Client: How does a small protein grip an exposed strand where nonpolar side chains sit among charged ones? That is the problem at this site on a metallophosphoesterase family protein from Achromobacter.

The target sequence is: MKDTIQAQRIPISEEGALVLIADVHSNIAALDAVIAETGGRRVFVCAGDITGYYTEPNEVCEKLREMSAICIKGNHDKYVLGELEYPSSREEKYRVTENRKTLTAENRNWLACLPDQATLLVSPAFAGEADQPVEICIAHGSPRDIEEYIYPDTPIDFLTRDEPGFLVLGHTHHPMWRQAGALQVINPGSVGQVRDRKPGASYATLMPFSGKVEFHRAYYDVPTYQSHLTHEGVHSSMVQILSRS

The starting 63-residue binder is: MIEVEVEDIVPPSMTKSQILRHMMRLAVRELRRRGLPDDAPSTLTIGEPDADGNREARKIVYV

Structure prediction before any mutation:
Amino acid sequence: MKDTIQAQRIPISEEGALVLIADVHSNIAALDAVIAETGGRRVFVCAGDITGYYTEPNEVCEKLREMSAICIKGNHDKYVLGELEYPSSREEKYRVTENRKTLTAENRNWLACLPDQATLLVSPAFAGEADQPVEICIAHGSPRDIEEYIYPDTPIDFLTRDEPGFLVLGHTHHPMWRQAGALQVINPGSVGQVRDRKPGASYATLMPFSGKVEFHRAYYDVPTYQSHLTHEGVHSSMVQILSRS
Amino acid sequence: MIEVEVEDIVPPSMTKSQILRHMMRLAVRELRRRGLPDDAPSTLTIGEPDADGNREARKIVYV
């Protein structure tokens, strides 16, 4: 079987960190809070679901493009693009049609060109040929299925490998750090729609050379955003989820 | 947009991660020789094994 991998070398400083995000879901208020906390010059890695659920897909796409964020598609991005089918009964909550109608042609084309998975090879900016890069794989649900849920208690023996590296996931909207052999499996949680009953925008930082992972919560004016979402006709359960505690 | 291609024949003992690192090294060397950025997105294709288990690896960098 021919194998095709989307890959990118990432030069960073020895003390540098990657900002790991996922499941932004068209929530610009949440994304802006993460950016304000981390600064715009950091390397951002987005494990998909840039669009869907909420109401600012263009602003989110434009911000990620401006930062040169390294992004993959999530299942909601594929629904919006018409690349993956979803049950019509979910439209009231998913807002796939509304996100599709709202996207400009430029942002839709950018989104369409994103890969389903990517592999980053991270090295110091002045690294020579003998230096060993840190391997970071990015997938949305799992490497085998874009819609697979990998929760903290999901069996992950199938991910086990001997070679050190990182796998960054999204999809569950739950922060997670686990190990499968030498592979470290990280989900930064959801920027746009946290599901762990802690309001705000979930994200993580990874210092790839030390292996240090930290989980963070950036706060934004959730009540004001909820008023905006209600005015826009977002399903009440999708508005209320943002302030659960 | 400039496409920079490198290719090699890799032995069956190389893992996918080893192939990734090897082909990145070849690509970085060629990109630096041309004075081009070495951090652009790329596609790596690994072909079917031949009779000896060797595979063709082909990397295209989109600069």
């Amino acid at each position: 079987m021919k194998d095709t991998i989307q890959a990118q070398r990432i030069p960073i400083s020895e003390e540098g960190a990657l900002v790991l995000i996922a499941d932004v879901h068209s929530n610009i208020a949440a994304l802006d809070a993460v950016i304000a906390e981390t600064g715009g010059r950091r390397v951002f890695v987005c494990a998909g679901d840039i669009t869907g659920y909420y109401t600012e897909p263009n602003e989110v796409c434009e911000k990620l493009r401006e930062m040169s964020a390294i992004c993959i598609k999530g299942n909601h991005d594929k629904y919006v693009l018409g690349e993956l089918e979803y049950p019509s009964s979910r439209e009231e909550k998913y807002r796939v049609t509304e996100n599709r109608k709202t996207l400009t042609a430029e942002n839709r084309n950018w989104l369409a060109c994103l890969p389903d998975q990517a592999t980053l090879l991270v090295s110091p900016a002045f690294a020579g040929e003998a230096d060993q890069p840190v391997e970071i794989c990015i997938a949305h649900g799992s490497p085998r299925d874009i819609e697979e849920y990998i929760y903290p208690d999901t069996p992950i023996d199938f991910l086990t490998r001997d070679e050190p590296g990182f796998l960054v996931l999204g999809h569950t909207h739950h922060p997670m750090w686990r190990q499968a052999g030498a592979l470290q499996v990280i989900n930064p949680g959801s920027v746009g729609q946290v599901r762990d009953r802690k309001p705000g925008a979930s994200y993580a930082t990874l210092m790839p050379f030390s292996g240090k992972v930290e989980f963070h919560r950036a706060y934004y004016d959730v009540p004001t955003y909820q008023s905006h979402l209600t005015h826009e006709g977002v399903h009440s359960s999708m508005v209320q989820i943002l302030s659960r505690s | 947009m400039i496409e920079v291609e490198v290719e090699d024949i890799v032995p069956p003992s190389m893992t996918k991660s080893q192939i990734l690192r090897h082909m990145m090294r070849l690509a970085v060397r060629e990109l630096r020789r041309r004075g081009l950025p070495d951090d652009a997105p790329s596609t790596l294709t690994i072909g079917e094994p031949d009779a000896d288990g060797n595979r063709e690896a082909r990397k295209i960098v989109y600069v």

Consultant: Binding takes water away from polar groups, so they need new partners. Here the binder's second strand pairs with the backbone of target D3, I5 and A7, while its helix lies against target I5, L121 and P133 and reaches nearby glutamates. Every structure and outcome I describe is computed, not measured. Each variant is compared with the baseline, the best design so far, and mutated positions are always the binder's.

Client: Take T to N at position 15, K to D at 16 and R to L at 25. T15 hydrogen-bonds to target E163, K16 forms a salt bridge with D3 and touches I5, and R25 rests against E129. Would this variant bind more weakly or more strongly?

Consultant: Much more weakly, the prediction says, with no reliable pose. Aspartate would face the target's D3 with a like charge, a plausible cause, but the three mutations cannot be separated.

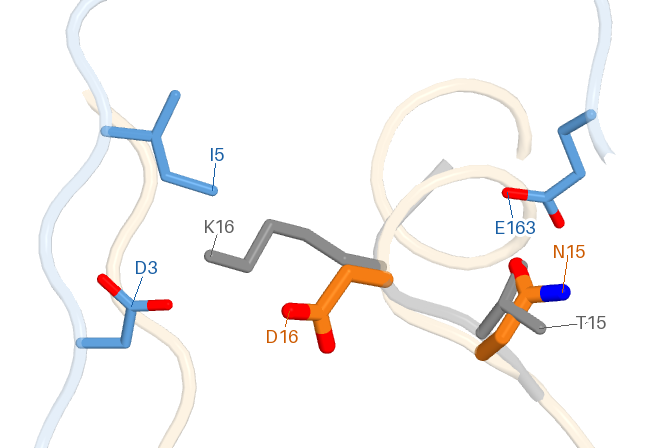
K to D at 16 and T to N at 15, overlaid on the baseline pose by target D3, I5 and E163, with old side chains gray, new ones orange and target residues blue. Here and below, any dashes link polar atoms that lie close in one sampled model; only those that persist from model to model count as bonds in the text.

Client: Do K to F at position 16, R to N at 21 and A to V at 40 disrupt association? Besides K16's contacts, the helix's R21 hydrogen-bonds to target Q132 and lies against P133, while loop residue A40 grazes A7 and Q8.

Consultant: Yes, severe disruption is predicted, and the placement becomes uncertain. Phenylalanine cannot form the salt bridge and asparagine lacks arginine's reach, so either might contribute.

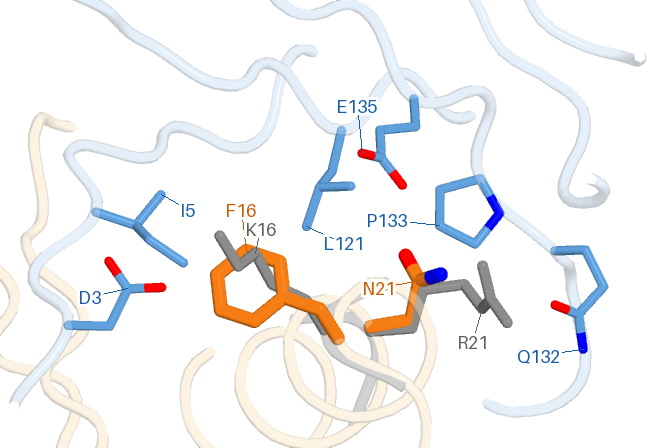
R to N at 21 and K to F at 16, overlaid on the baseline pose near target D3, I5, Q132 and P133.

Client: Do S to A at position 17, M to W at 24 and P to T at 41 leave binding intact? S17 hydrogen-bonds to target E135 and E163, M24 nestles against R9, L121 and P133, and P41 touches Q8.

Consultant: No, predicted binding is badly impaired, and no dependable complex emerges. The missing hydroxyl, a bulky ring replacing flexible methionine, or a looser loop could each be responsible.

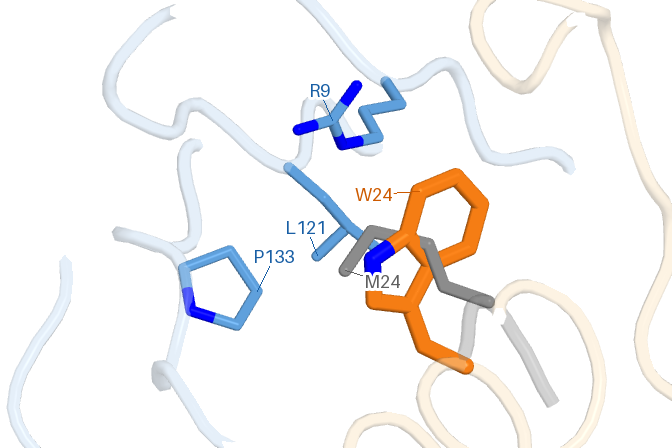
M to W at 24, with target R9, L121 and P133.

Client: Classify E to R at position 7, in the first strand, with G to A at 47, in a loop: enhancing, neutral or detrimental? Neither original residue keeps a contact with the target.

Consultant: Enhancing for predicted affinity, so this becomes the baseline. The new residues also stay clear of the target, but binder I46 now leans on target D3, and binder R55 forms a salt bridge with it. The effect seems indirect, and neither mutation can be credited alone.

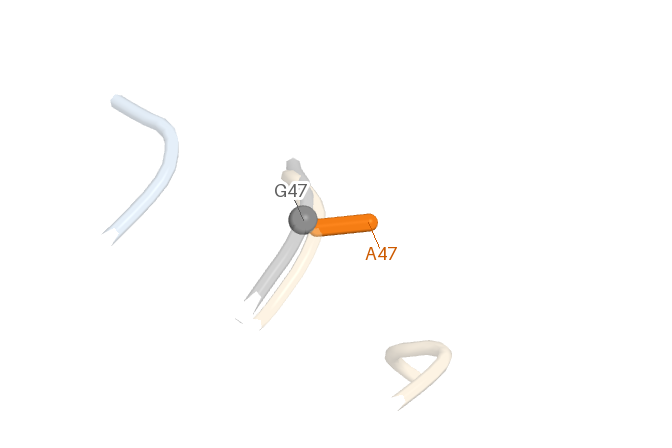
G to A at 47, with no target residue near enough to show.

Client: Weaker or stronger with L to E at position 20, R to D at 21 and S to A at 42? L20 touches target I5, R21 touches P133, and S42 pairs backbones with A7 while making a further hydrogen bond to that backbone.

Consultant: Far weaker in the model, which cannot settle on a pose. The helix gains two carboxylates near nonpolar and acidic target residues, which is probably costly, though the lost serine hydroxyl may matter too.

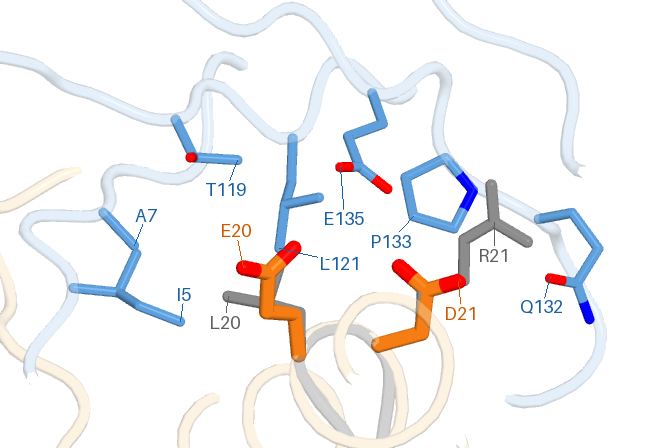
L to E at 20 and R to D at 21, overlaid on the baseline pose near target I5, L121, P133 and E135.

Client: Does S to W at position 42 alone, replacing that partner of target A7, disrupt association?

Consultant: Yes, drastically in the prediction, leaving no trustworthy pose. Tryptophan probably cannot fit where a small hydroxyl tucks against the target's backbone.

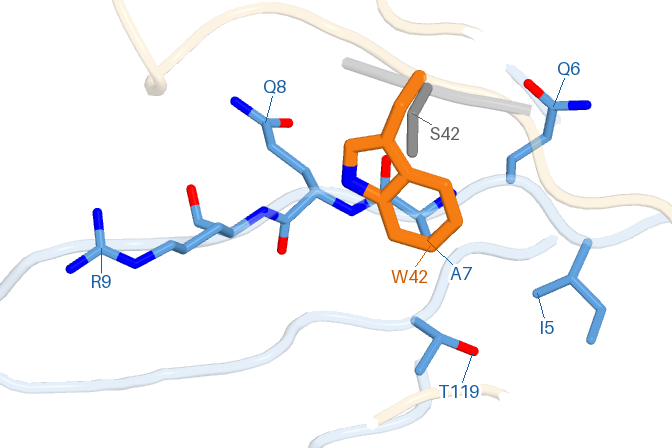
S to W at 42, overlaid on the baseline pose beside target Q6, A7 and Q8.

Client: Does V to I at position 28 leave binding intact? That helix valine just brushes target R9.

Consultant: Yes, predicted binding is essentially untouched. Isoleucine makes fuller contact with R9, but one extra carbon there apparently adds little. The baseline keeps valine.

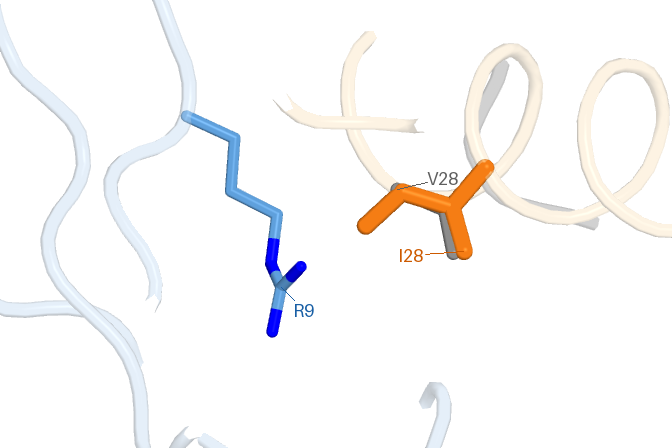
V to I at 28, with target R9.

Client: How would you classify R to Q at both positions 29 and 55? R29 forms a salt bridge with target E129, and R55, in the third strand, with D3.

Consultant: Strongly detrimental to computed affinity, with no well-defined complex. Glutamine can hydrogen-bond but has no charge, which suggests that at least one of these bridges matters.

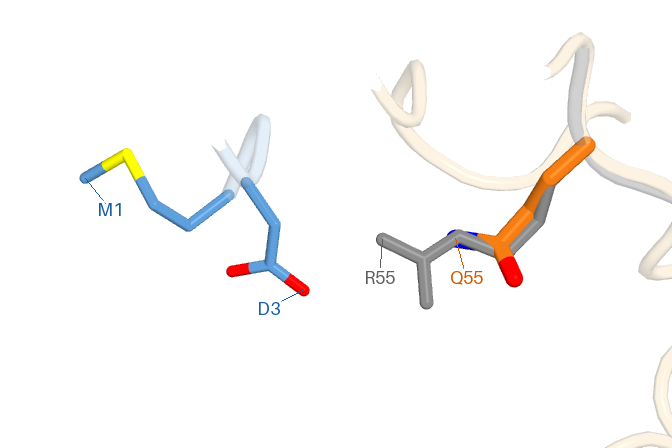
R to Q at 55, overlaid on the baseline pose near target M1 and D3.

Client: Would L to Q at position 44 weaken or strengthen binding? L44 pairs backbones with target I5 and presses against its side chain.

Consultant: It is expected to weaken binding greatly, and the pose is unresolved. Glutamine has the same backbone groups, so the likely problem is a polar amide where leucine supplied nonpolar packing.

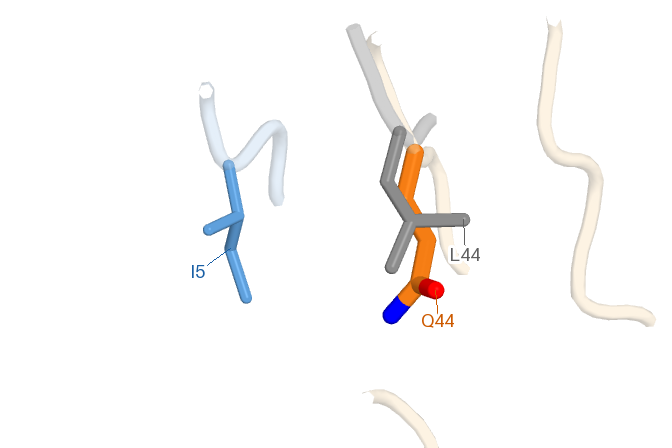
L to Q at 44, with target I5.

Client: Do I to T at position 9, D to N at 39 and I to V at 60 disrupt association? Both isoleucines lack lasting target contacts, while loop residue D39 has a backbone hydrogen bond to target Q8 and touches P11.

Consultant: No, association is predicted to improve, and all three enter the baseline. N39 keeps the same contacts, and T9 and V60 make no lasting ones, so the contacts do not explain the gain.

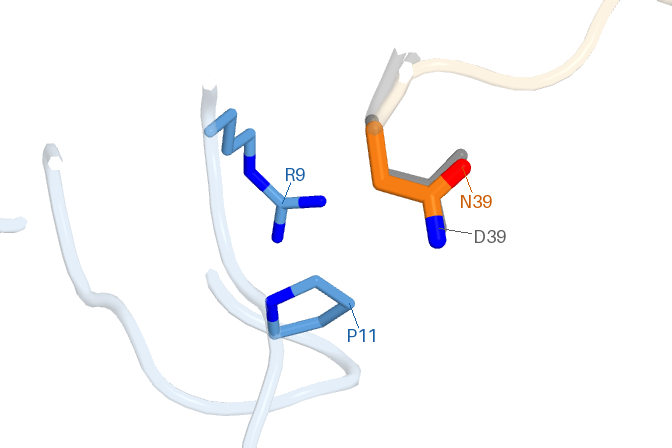
D to N at 39, with target R9 and P11.

Client: Do A to K at position 40 and K to R at 59 leave binding intact? A40 skims target A7 and Q8, and K59, in the third strand, skims A7.

Consultant: No, modelled binding is impaired. Both replacements make only glancing contact, with R59 also reaching target L121. Binder T15, R29 and R32 gain contacts with target E163, E129 and A127 respectively, while binder T43 stops packing against Q6. The cause is unclear, but added contacts evidently do not guarantee a better result.

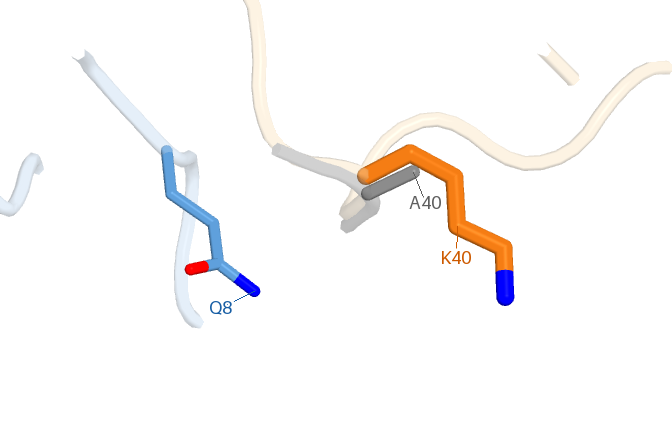
A to K at 40, with target Q8.

Client: Classify I to Q at position 46. This isoleucine pairs backbones with target D3 and lies against it.

Consultant: Highly detrimental, by prediction. Q46 only brushes target K2 and D3, and the backbone pairing is gone. Binder T43 and T45 also lose their hold on target Q6 and K2. Isoleucine's branched side chain favors an extended strand, so it may keep this stretch aligned.

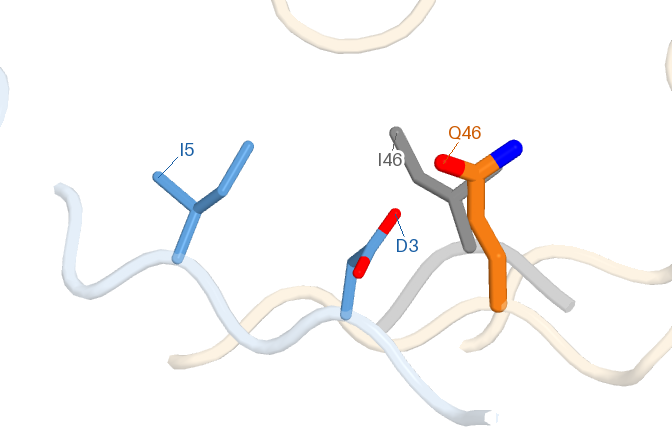
I to Q at 46, with target D3 and I5.

Client: And I to F at position 46, against the same target D3: weaker or stronger?

Consultant: Much weaker is the prediction. The ring touches target D3 and I5, and binder R29 gains a salt bridge to E129, but the backbone pairing at 46 disappears. Binder T43 loses target Q6, and binder E48 loses M1. Being nonpolar seems insufficient here without isoleucine's shape.

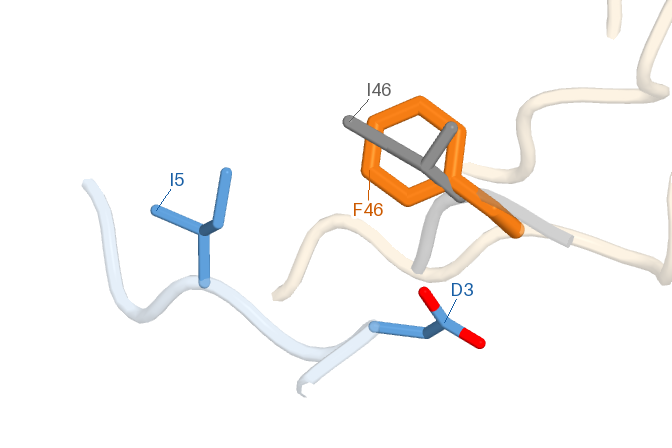
I to F at 46, with target D3 and I5.

Client: Do R to I at position 21, I to P at 46 and E to Q at 48 disrupt association? R21 contacts target Q132 and P133, I46 pairs with D3, and E48 touches M1.

Consultant: Yes, heavy disruption is predicted, with no credible pose. Proline lacks the backbone NH used in strand pairing, making it a suspect, though the other mutations may contribute.

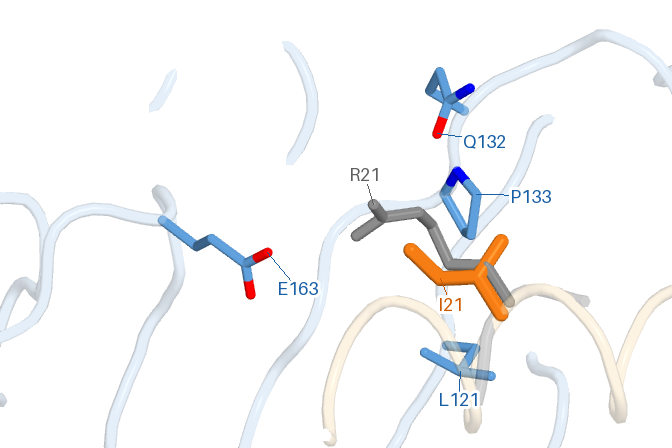
R to I at 21, overlaid on the baseline pose near target L121, Q132 and P133.

Client: Does R to K at position 21 leave binding intact, given arginine's hydrogen bond to target Q132 and contact with P133?

Consultant: Yes, computed binding is about the same, and the baseline retains arginine. Lysine keeps P133 but loses the hydrogen bond. Binder T15 and S17 gain packing against target E163, and binder R32 bonds to the backbone of A127. A long, positive side chain may matter more than that particular bond to Q132.

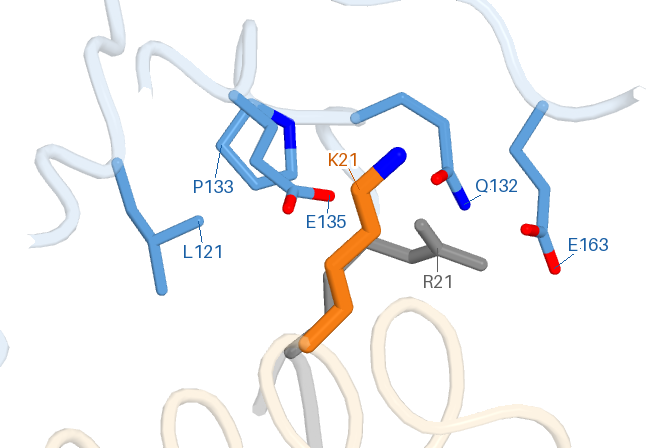
R to K at 21, with target Q132, P133 and E135.

Client: Where would you class D to E at position 38 together with I to Q at 46? D38 forms a salt bridge with target R9, and I46 pairs with D3.

Consultant: As very detrimental to predicted affinity, with the pose left in doubt. Q46 already fares badly alone, so this says little about the longer acid at 38.

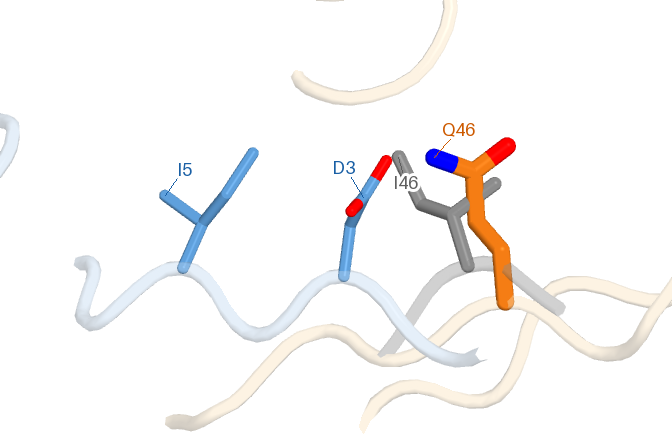
I to Q at 46, with target D3 and I5.

Client: Would K to L at position 59 make binding weaker or stronger? The lysine has only slight contact with target A7.

Consultant: Stronger, according to the prediction, and it joins the baseline. L59 has no lasting target contact, but the helix's contacts shift. Binder L20 trades target I5 for A7 and T119, and binder K16 packs against D3. Binder R21 loses its bond to Q132, and binder M24 leaves P133. Removing a charge beside the interface may let the helix settle differently.

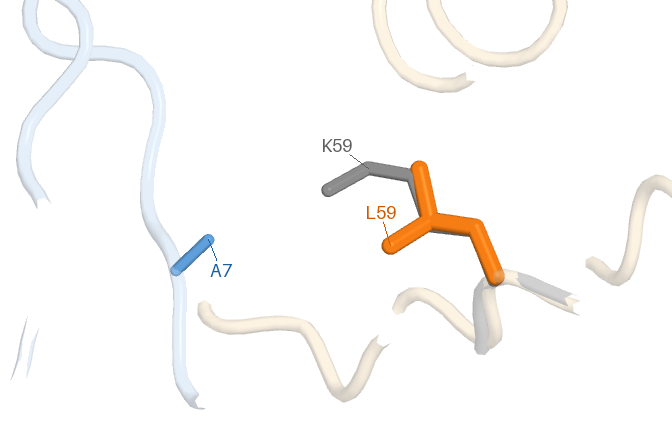
K to L at 59, with target A7.

Client: Which design is best overall?

Consultant: That one, with a confidently modelled interface and predicted binding far better than the start. It carries E to R at 7, I to T at 9, D to N at 39, G to A at 47, K to L at 59 and I to V at 60.

Its sequence is: MIEVEVRDTVPPSMTKSQILRHMMRLAVRELRRRGLPDNAPSTLTIAEPDADGNREARLVVYV

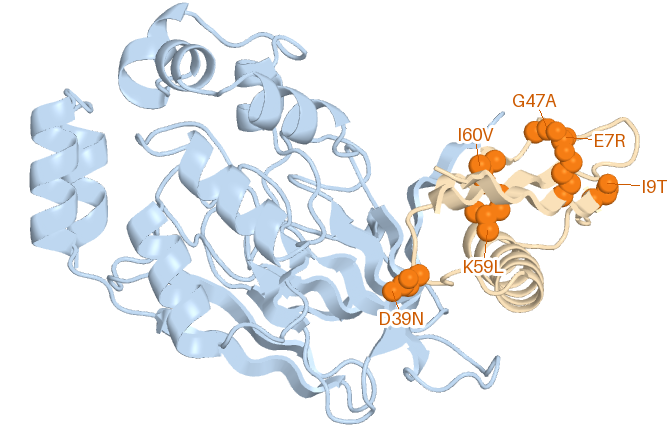
The whole final complex, with the target pale blue, the binder pale orange and the mutated side chains as orange spheres.

Client: So what does this target want from a binder?

Consultant: The predictions favor a strand paired with target A7, I5 and D3 through a small serine at 42, a nonpolar leucine at 44 and a branched isoleucine at 46. Single mutations support those choices most directly.

With less certainty about each position, they favor nonpolar L20 and M24 against the surface around target L121, and hydroxyls at 15 and 17 for target E163 and E135. Charges are complementary: binder K16 and R55 meet target D3, binder R29 meets E129, binder D38 meets R9, and binder R21 meets E135, though lysine also serves at 21 in an earlier baseline.

The predictions argue against bulk at 42, glutamine at 44, glutamine or phenylalanine at 46, and probably acids on the helix's binding face. They favor keeping the central contacts while varying nearby positions with little direct contact, as leucine at 59 illustrates.